Client: A tryptophan sits where a helix gives way to a loop in this site on structural protein P5, from Gammaproteobacteria. What does a nanobody need to fit there?

The target is: MLHKAKQYTNLPRGIRNNNPLNIRENAGTDYQWEGERIKDDDPEFEEFTNPVYGIRAGARVLASYRRRGVVTLGDIIATWAPPTENDTESYINGVAQATGLQPYNTVEPNHYPALIAAMIRHENGIQPYSMELIRTGVALA

The starting nanobody is: QLQLVESGGGLVQAGGSMRLSCAASRNDGFYAMGWHRQAPGKQRELVAKIASSRTKYADSVKGRFTISRDNTKNTVYLQMNSLKVEDTAVYYCAADPPHWPGLYWGQGTQVTVSS

Modelled complex:
Amino acid sequence: MLHKAKQYTNLPRGIRNNNPLNIRENAGTDYQWEGERIKDDDPEFEEFTNPVYGIRAGARVLASYRRRGVVTLGDIIATWAPPTENDTESYINGVAQATGLQPYNTVEPNHYPALIAAMIRHENGIQPYSMELIRTGVALA
Amino acid sequence: QLQLVESGGGLVQAGGSMRLSCAASRNDGFYAMGWHRQAPGKQRELVAKIASSRTKYADSVKGRFTISRDNTKNTVYLQMNSLKVEDTAVYYCAADPPHWPGLYWGQGTQVTVSS
Repeated sequence: MLHKAKQYTNLPRGIRNNNPLNIRENAGTDYQWEGERIKDDDPEFEEFTNPVYGIRAGARVLASYRRRGVVTLGDIIATWAPPTENDTESYINGVAQATGLQPYNTVEPNHYPALIAAMIRHENGIQPYSMELIRTGVALA
Repeated sequence: QLQLVESGGGLVQAGGSMRLSCAASRNDGFYAMGWHRQAPGKQRELVAKIASSRTKYADSVKGRFTISRDNTKNTVYLQMNSLKVEDTAVYYCAADPPHWPGLYWGQGTQVTVSS
């Protein structure tokens, strides 16, 4: 619903950028995401043509974490949003409550849609996407 | 702009000790930092990783190497004791950047253990 009715002046940055997990532009890498916009209007964060690609990018980060042994809910969120610029403890607690996982629990790939939905709500203050869209983005990862 | 800068490498005799340091050029608040190494002709391998107060070590260095971190200086250290010729490698600092699937890497510092 909201992902088809673009409101670019009153929406959170992540929603406007179709980058609801706020994937950053990292200057030290040539990595290009599928579905990335050609025009770069946001020098700090990535921009996508469709939210499904922003969600896919987030799922690929989670998959990369898993391959490197970053697997507990607490470690995932603390790696994602370290405390220097974030209220990481509040983030962890909110995601734990929304997913039914404890911070020490291992997150399995089948948890990713619910985890991503909770992260989107935390990052943007709202979670405007259908679970079908979120599952689609996760499946594309 | 963001850099991980290693220091402390050099030549050391087998059985000796050496301490490596890695400072981030900005206070980006990496949750996890660590050390990898690459010996000639080999793949880069994890040596040690620290996240919060939890540590992980490669089996080959366990009991000889200690990773520690000073969050006030955004610096991670690797204390290497009882060094062996097999520890000769380029040692790379690594950090997990927020919202990104890969690691940030330093330029590396050479450690050479002579017999």

Consultant: Every structure and outcome here is a model's prediction, untested by experiment. The starting design has no reliable placement on the target. Each mutant is compared with the best design so far, the reference.

Client: What about the binder swaps A32->W in CDR1 and G102->F in CDR3?

Consultant: This mutant ranks far better and becomes the reference. F102 rests against target Y31, while W32 grazes target V70, D75 and T79. The rings probably supply surface that alanine and glycine lack, though neither swap can be credited alone.

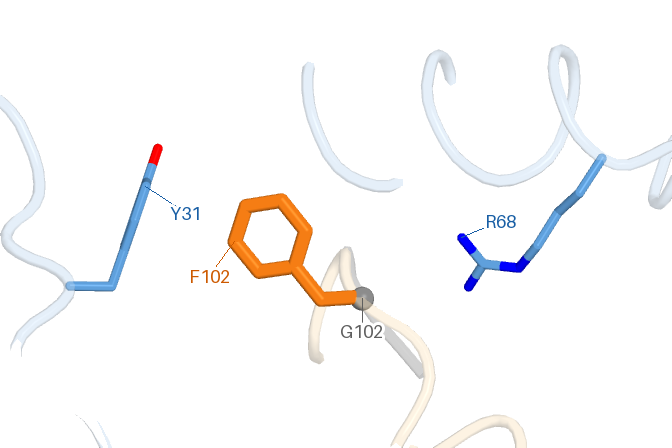
G102->F near target Y31 and R68, with old side chains gray, new ones orange and target residues blue. Here and below, any dashes link polar atoms that lie close in one sampled model; a bond that most other predictions lack is treated as absent in the text.

Client: And F102->M with L103->W? Binder F102 meets target Y31, and L103 lies against target R68.

Consultant: The mutant is expected to be a much weaker binder, with no dependable pose. Methionine may lose a useful meeting of rings, or tryptophan may crowd position 103.

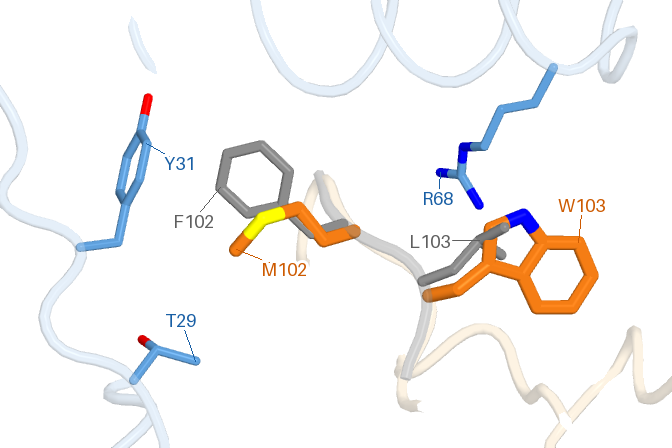
F102->M and L103->W near target T29, Y31 and R68.

Client: Binder G29 skims target P82 and T84. Binder Y31 touches target A78 and T79 and hydrogen-bonds to D75. What of G29->Y with Y31->T?

Consultant: It ranks far worse, and its placement becomes uncertain. Threonine may be too short to replace the ring, though losing glycine's flexibility could also matter.

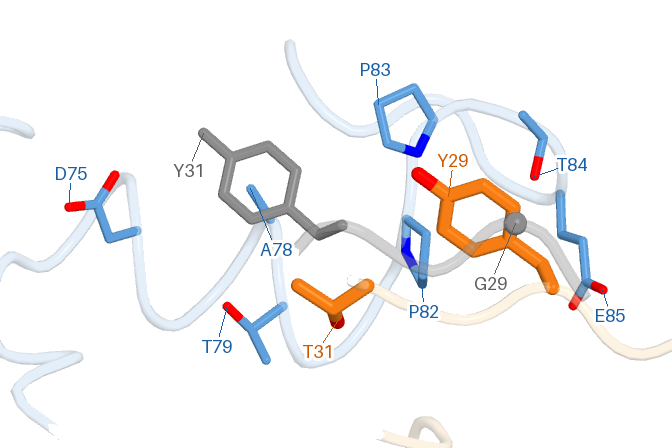
G29->Y and Y31->T near target D75, A78, T79 and P82.

Client: Does Y31->K alone, at that same contact with target D75, change things?

Consultant: Predicted binding is much weaker, and no clear pose remains. Lysine could in principle pair with aspartate, but charge apparently cannot substitute for tyrosine's flat ring.

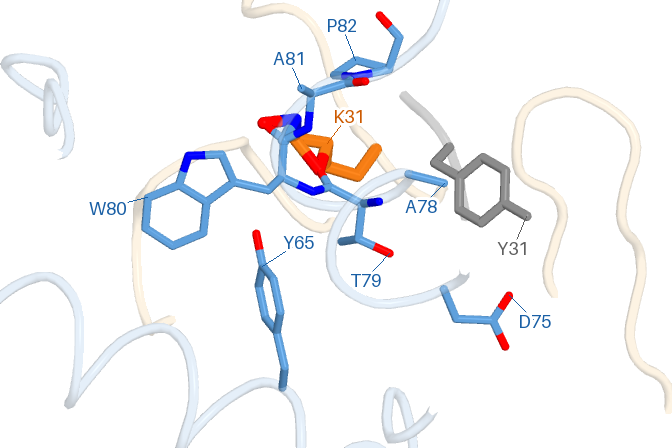
Y31->K near target D75, A78, T79 and W80.

Client: How about Y31->L with R54->H? Binder R54, in CDR2, forms a salt bridge with target D75.

Consultant: The ranking is far worse, without a trustworthy pose. Leucine's side chain cannot hydrogen-bond and histidine is mostly neutral, so both swaps may loosen the hold on that aspartate.

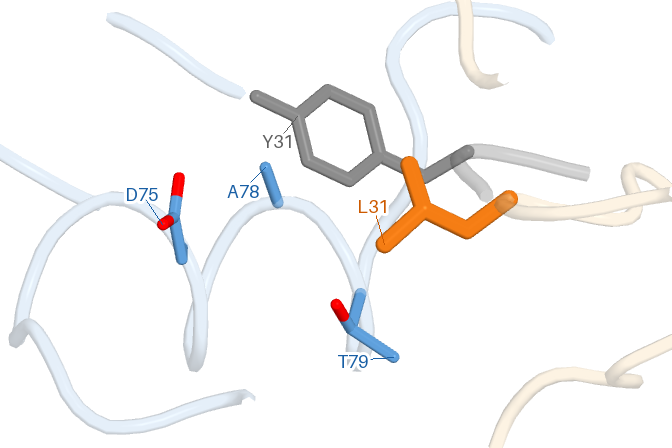
Y31->L near target D75, A78 and T79.

Client: In CDR3, H99 sits against target N22, R24 and W80, hydrogen-bonding to their backbones and that of L21. What does H99->R do?

Consultant: It is expected to make a stronger binder, and is carried forward. R99 stays against target N22 and W80 and forms a salt bridge with E123. Reaching that acid probably outweighs sitting near the like charge of target R24.

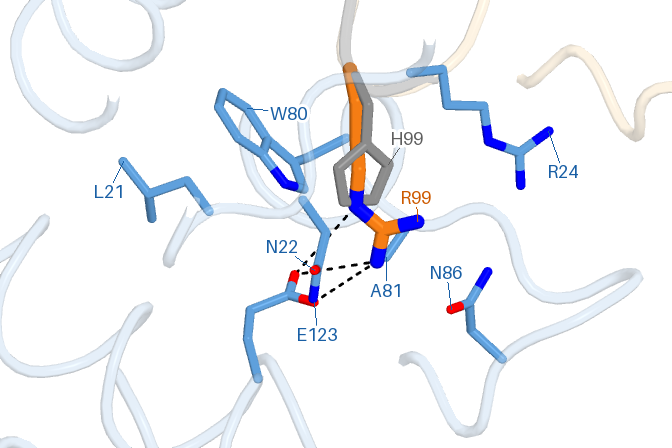
H99->R near target N22, R24, W80 and E123.

Client: Take D96->F with W100->Q. Binder D96 pairs with target R68 and touches T79; W100 contacts target I23, N26, Y31 and W33.

Consultant: This one ranks worse. F96 nestles among target Y65, R68, V70 and T79, while Q100 keeps only target N26, with a hydrogen bond. The new contacts seemingly fail to repay the lost salt bridge and tryptophan surface.

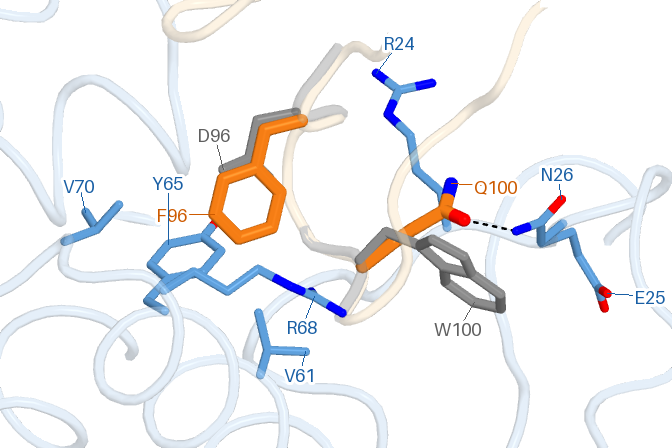
D96->F and W100->Q near target N26, Y65, R68 and V70.

Client: What about G29->R with Y104->M? The glycine brushes target P82 and T84, and binder Y104 hydrogen-bonds to target N26.

Consultant: They rank about level with the reference, which stays. R29 meets target T84, M104 has no lasting contact, and W100 picks up target R24. Either gains and losses cancel or neither position matters much.

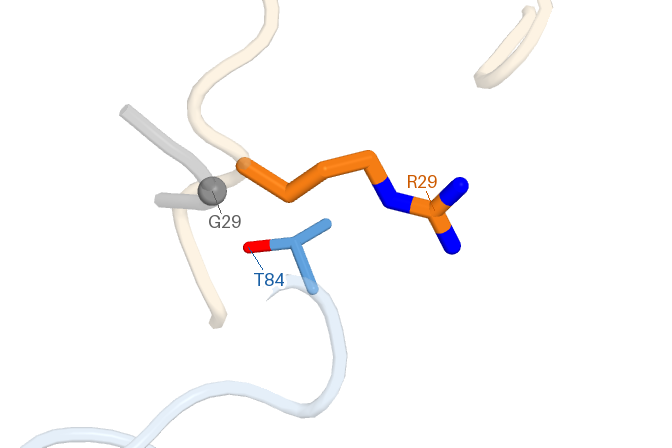
G29->R beside target T84.

Client: Binder P98 rests on target P82. How does P98->M fare?

Consultant: A weaker binder is expected. Methionine keeps target P82 and adds R24 and E85, but binder Y31 loses its hydrogen bond to target D75. Proline's stiffening of CDR3 may be worth more than extra contacts.

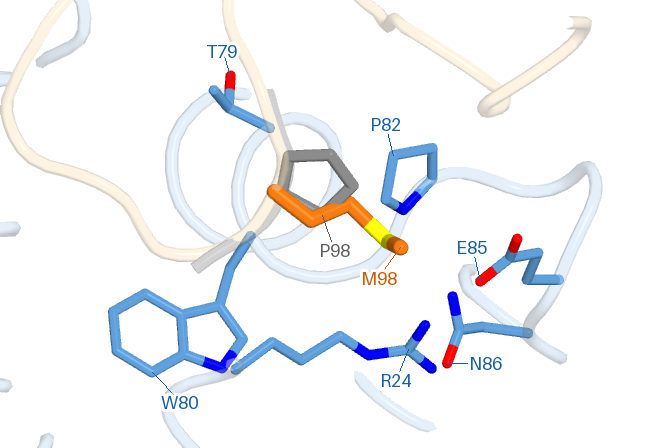
P98->M near target R24, P82 and E85.

Client: And G29->Q with Y31->W, replacing the glycine near target P82 and the tyrosine bonded to target D75?

Consultant: The ranking is essentially unchanged, so neither is kept. Q29 hydrogen-bonds to target E85. W31 preserves the bond to target D75 and contact with A78 and T79, adding P83. An aromatic hydrogen-bond donor seems to suit this pose, something threonine, lysine and leucine cannot offer.

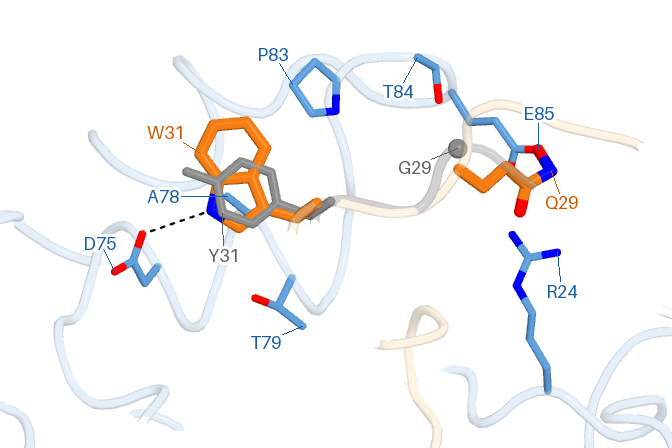
G29->Q and Y31->W near target D75, A78, T79, P83 and E85.

Client: Suppose Y31->N comes with R99->L, changing the partners of target D75 and E123?

Consultant: That ranks far worse and cannot be placed reliably. Asparagine lacks the ring and leucine the charge; either loss could be responsible.

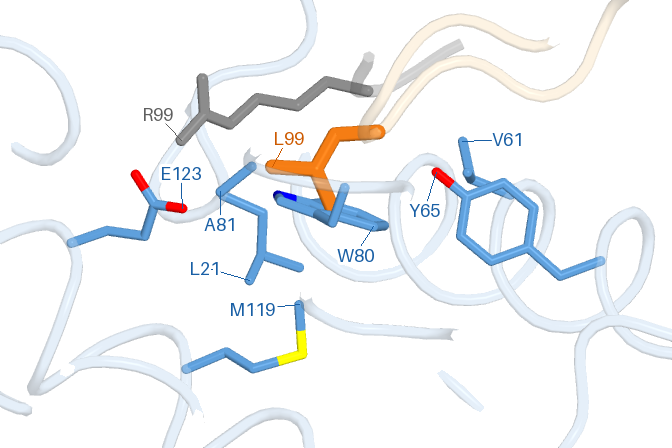
R99->L, laid onto the earlier design's pose, near target L21, W80 and E123.

Client: Binder D28 has no stable contact, and K49 in CDR2 only grazes target R68. What follows from D28->I with K49->Y?

Consultant: The mutant ranks better and becomes the reference. I28 makes no steady contact either, but Y49 lies against target V70 and D75, hydrogen-bonding to the latter. The pose shifts: binder F30 settles on target P83 and W32 on target R68 and V70, while binder Y31 loses its hold on target D75, A78 and T79. Tyrosine plausibly fits better than a lysine near arginine, although neither swap is isolated.

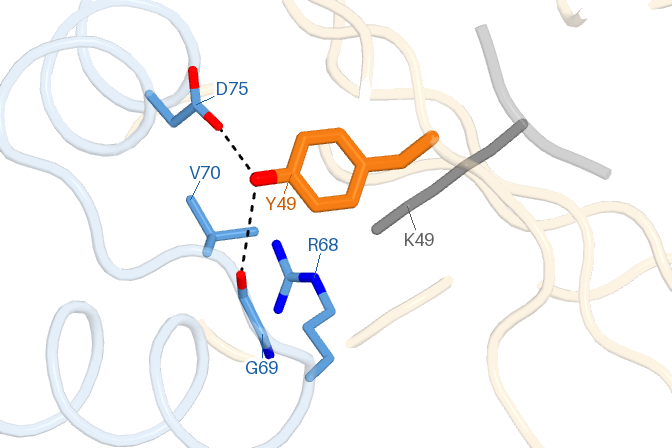
K49->Y near target R68, G69, V70 and D75.

Client: With F30 on target P83, and W32 on target R68, V70 and T79, what of F30->Y plus W32->A?

Consultant: Expected binding is weaker. Y30 moves to target P82 and T84, A32 retains only target T79, and Y49 switches its hydrogen bond from target D75 to T79. Removing the large ring may leave this patch poorly filled.

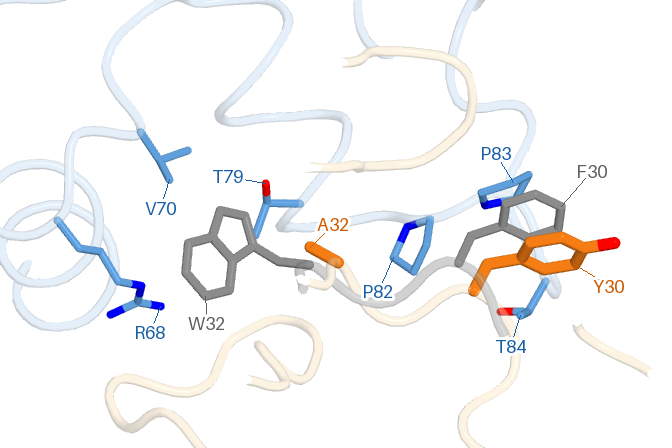
F30->Y and W32->A near target R68, V70, T79, P82 and T84.

Client: And F30->Y by itself, at target P83?

Consultant: It ranks about the same, and the reference keeps phenylalanine. Tyrosine touches the same proline, so its hydroxyl appears harmless. That points to W32->A as the likely cost in the preceding pair.

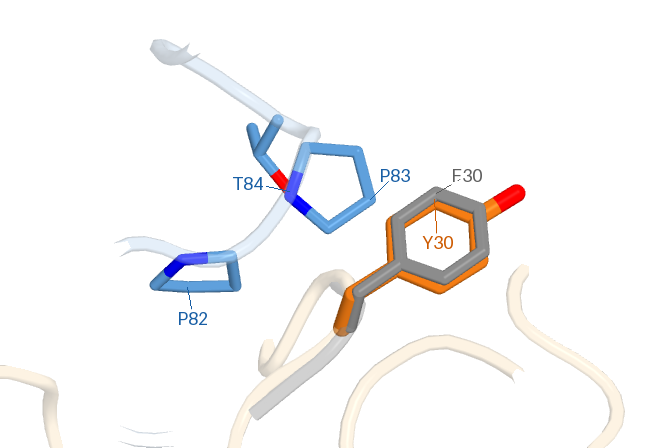
F30->Y near target P82, P83 and T84.

Client: What about R99->H with F102->I? R99 bridges to target E123 and bonds to the backbones of L21 and W80; F102 touches target Y31.

Consultant: A much weaker binder is predicted, with no settled pose. Histidine is compatible with a pose in an earlier reference, which casts suspicion on losing the ring at 102, though losing the salt bridge probably contributes.

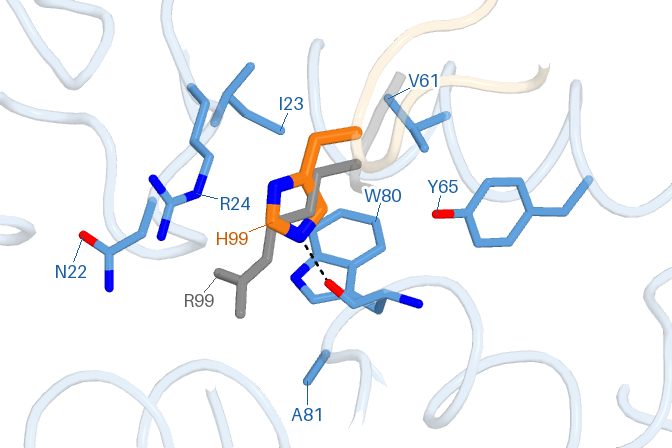
R99->H near target N22, R24 and W80.

Client: Binder K56 hydrogen-bonds to the backbone of target G69, and Y104 skims target N26 and T29. How do K56->N and Y104->K fare?

Consultant: Together they rank worse. N56 only brushes target D75, K104 finds no steady partner, and R54 loses its packing against target D75. Asparagine may be too short to reach the backbone, but the effects cannot be separated.

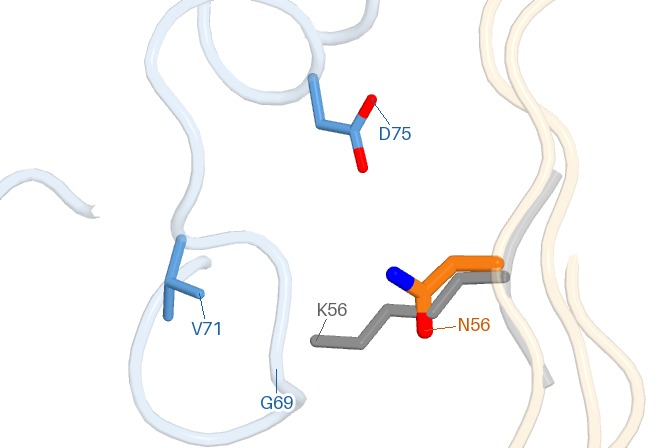
K56->N near target G69, V71 and D75.

Client: Which design comes out best?

Consultant: The one carrying D28->I, A32->W, K49->Y, H99->R and G102->F. It ranks far better than the start, and its interface is predicted with confidence.

Its sequence is: QLQLVESGGGLVQAGGSMRLSCAASRNIGFYWMGWHRQAPGKQRELVAYIASSRTKYADSVKGRFTISRDNTKNTVYLQMNSLKVEDTAVYYCAADPPRWPFLYWGQGTQVTVSS

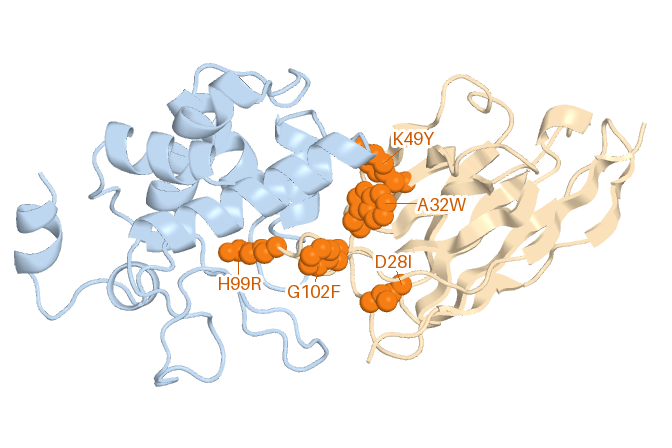
The final complex, with the target pale blue, the binder pale orange and side chains that differ from the start as orange spheres.

Client: So what does this target want from a binder?

Consultant: In CDR3, the predictions favor arginine at 99, lying against target W80 and reaching E123, and proline at 98 against target P82. Evidence from paired swaps supports aromatic rings at 100 and 102 around target Y31, and aspartate at 96 opposite target R68.

Elsewhere they favor tryptophan at 32 and tyrosine at 49 over target V70, with binder Y49 and R54 engaging target D75. Lysine at 56 reaches the backbone of target G69, and either phenylalanine or tyrosine at 30 covers target P83.

They argue against shrinking the interface rings, removing the salt bridges or trading the proline for extra contacts. Non-aromatic residues at binder position 31 also look risky, although that evidence comes from before the pose shifts.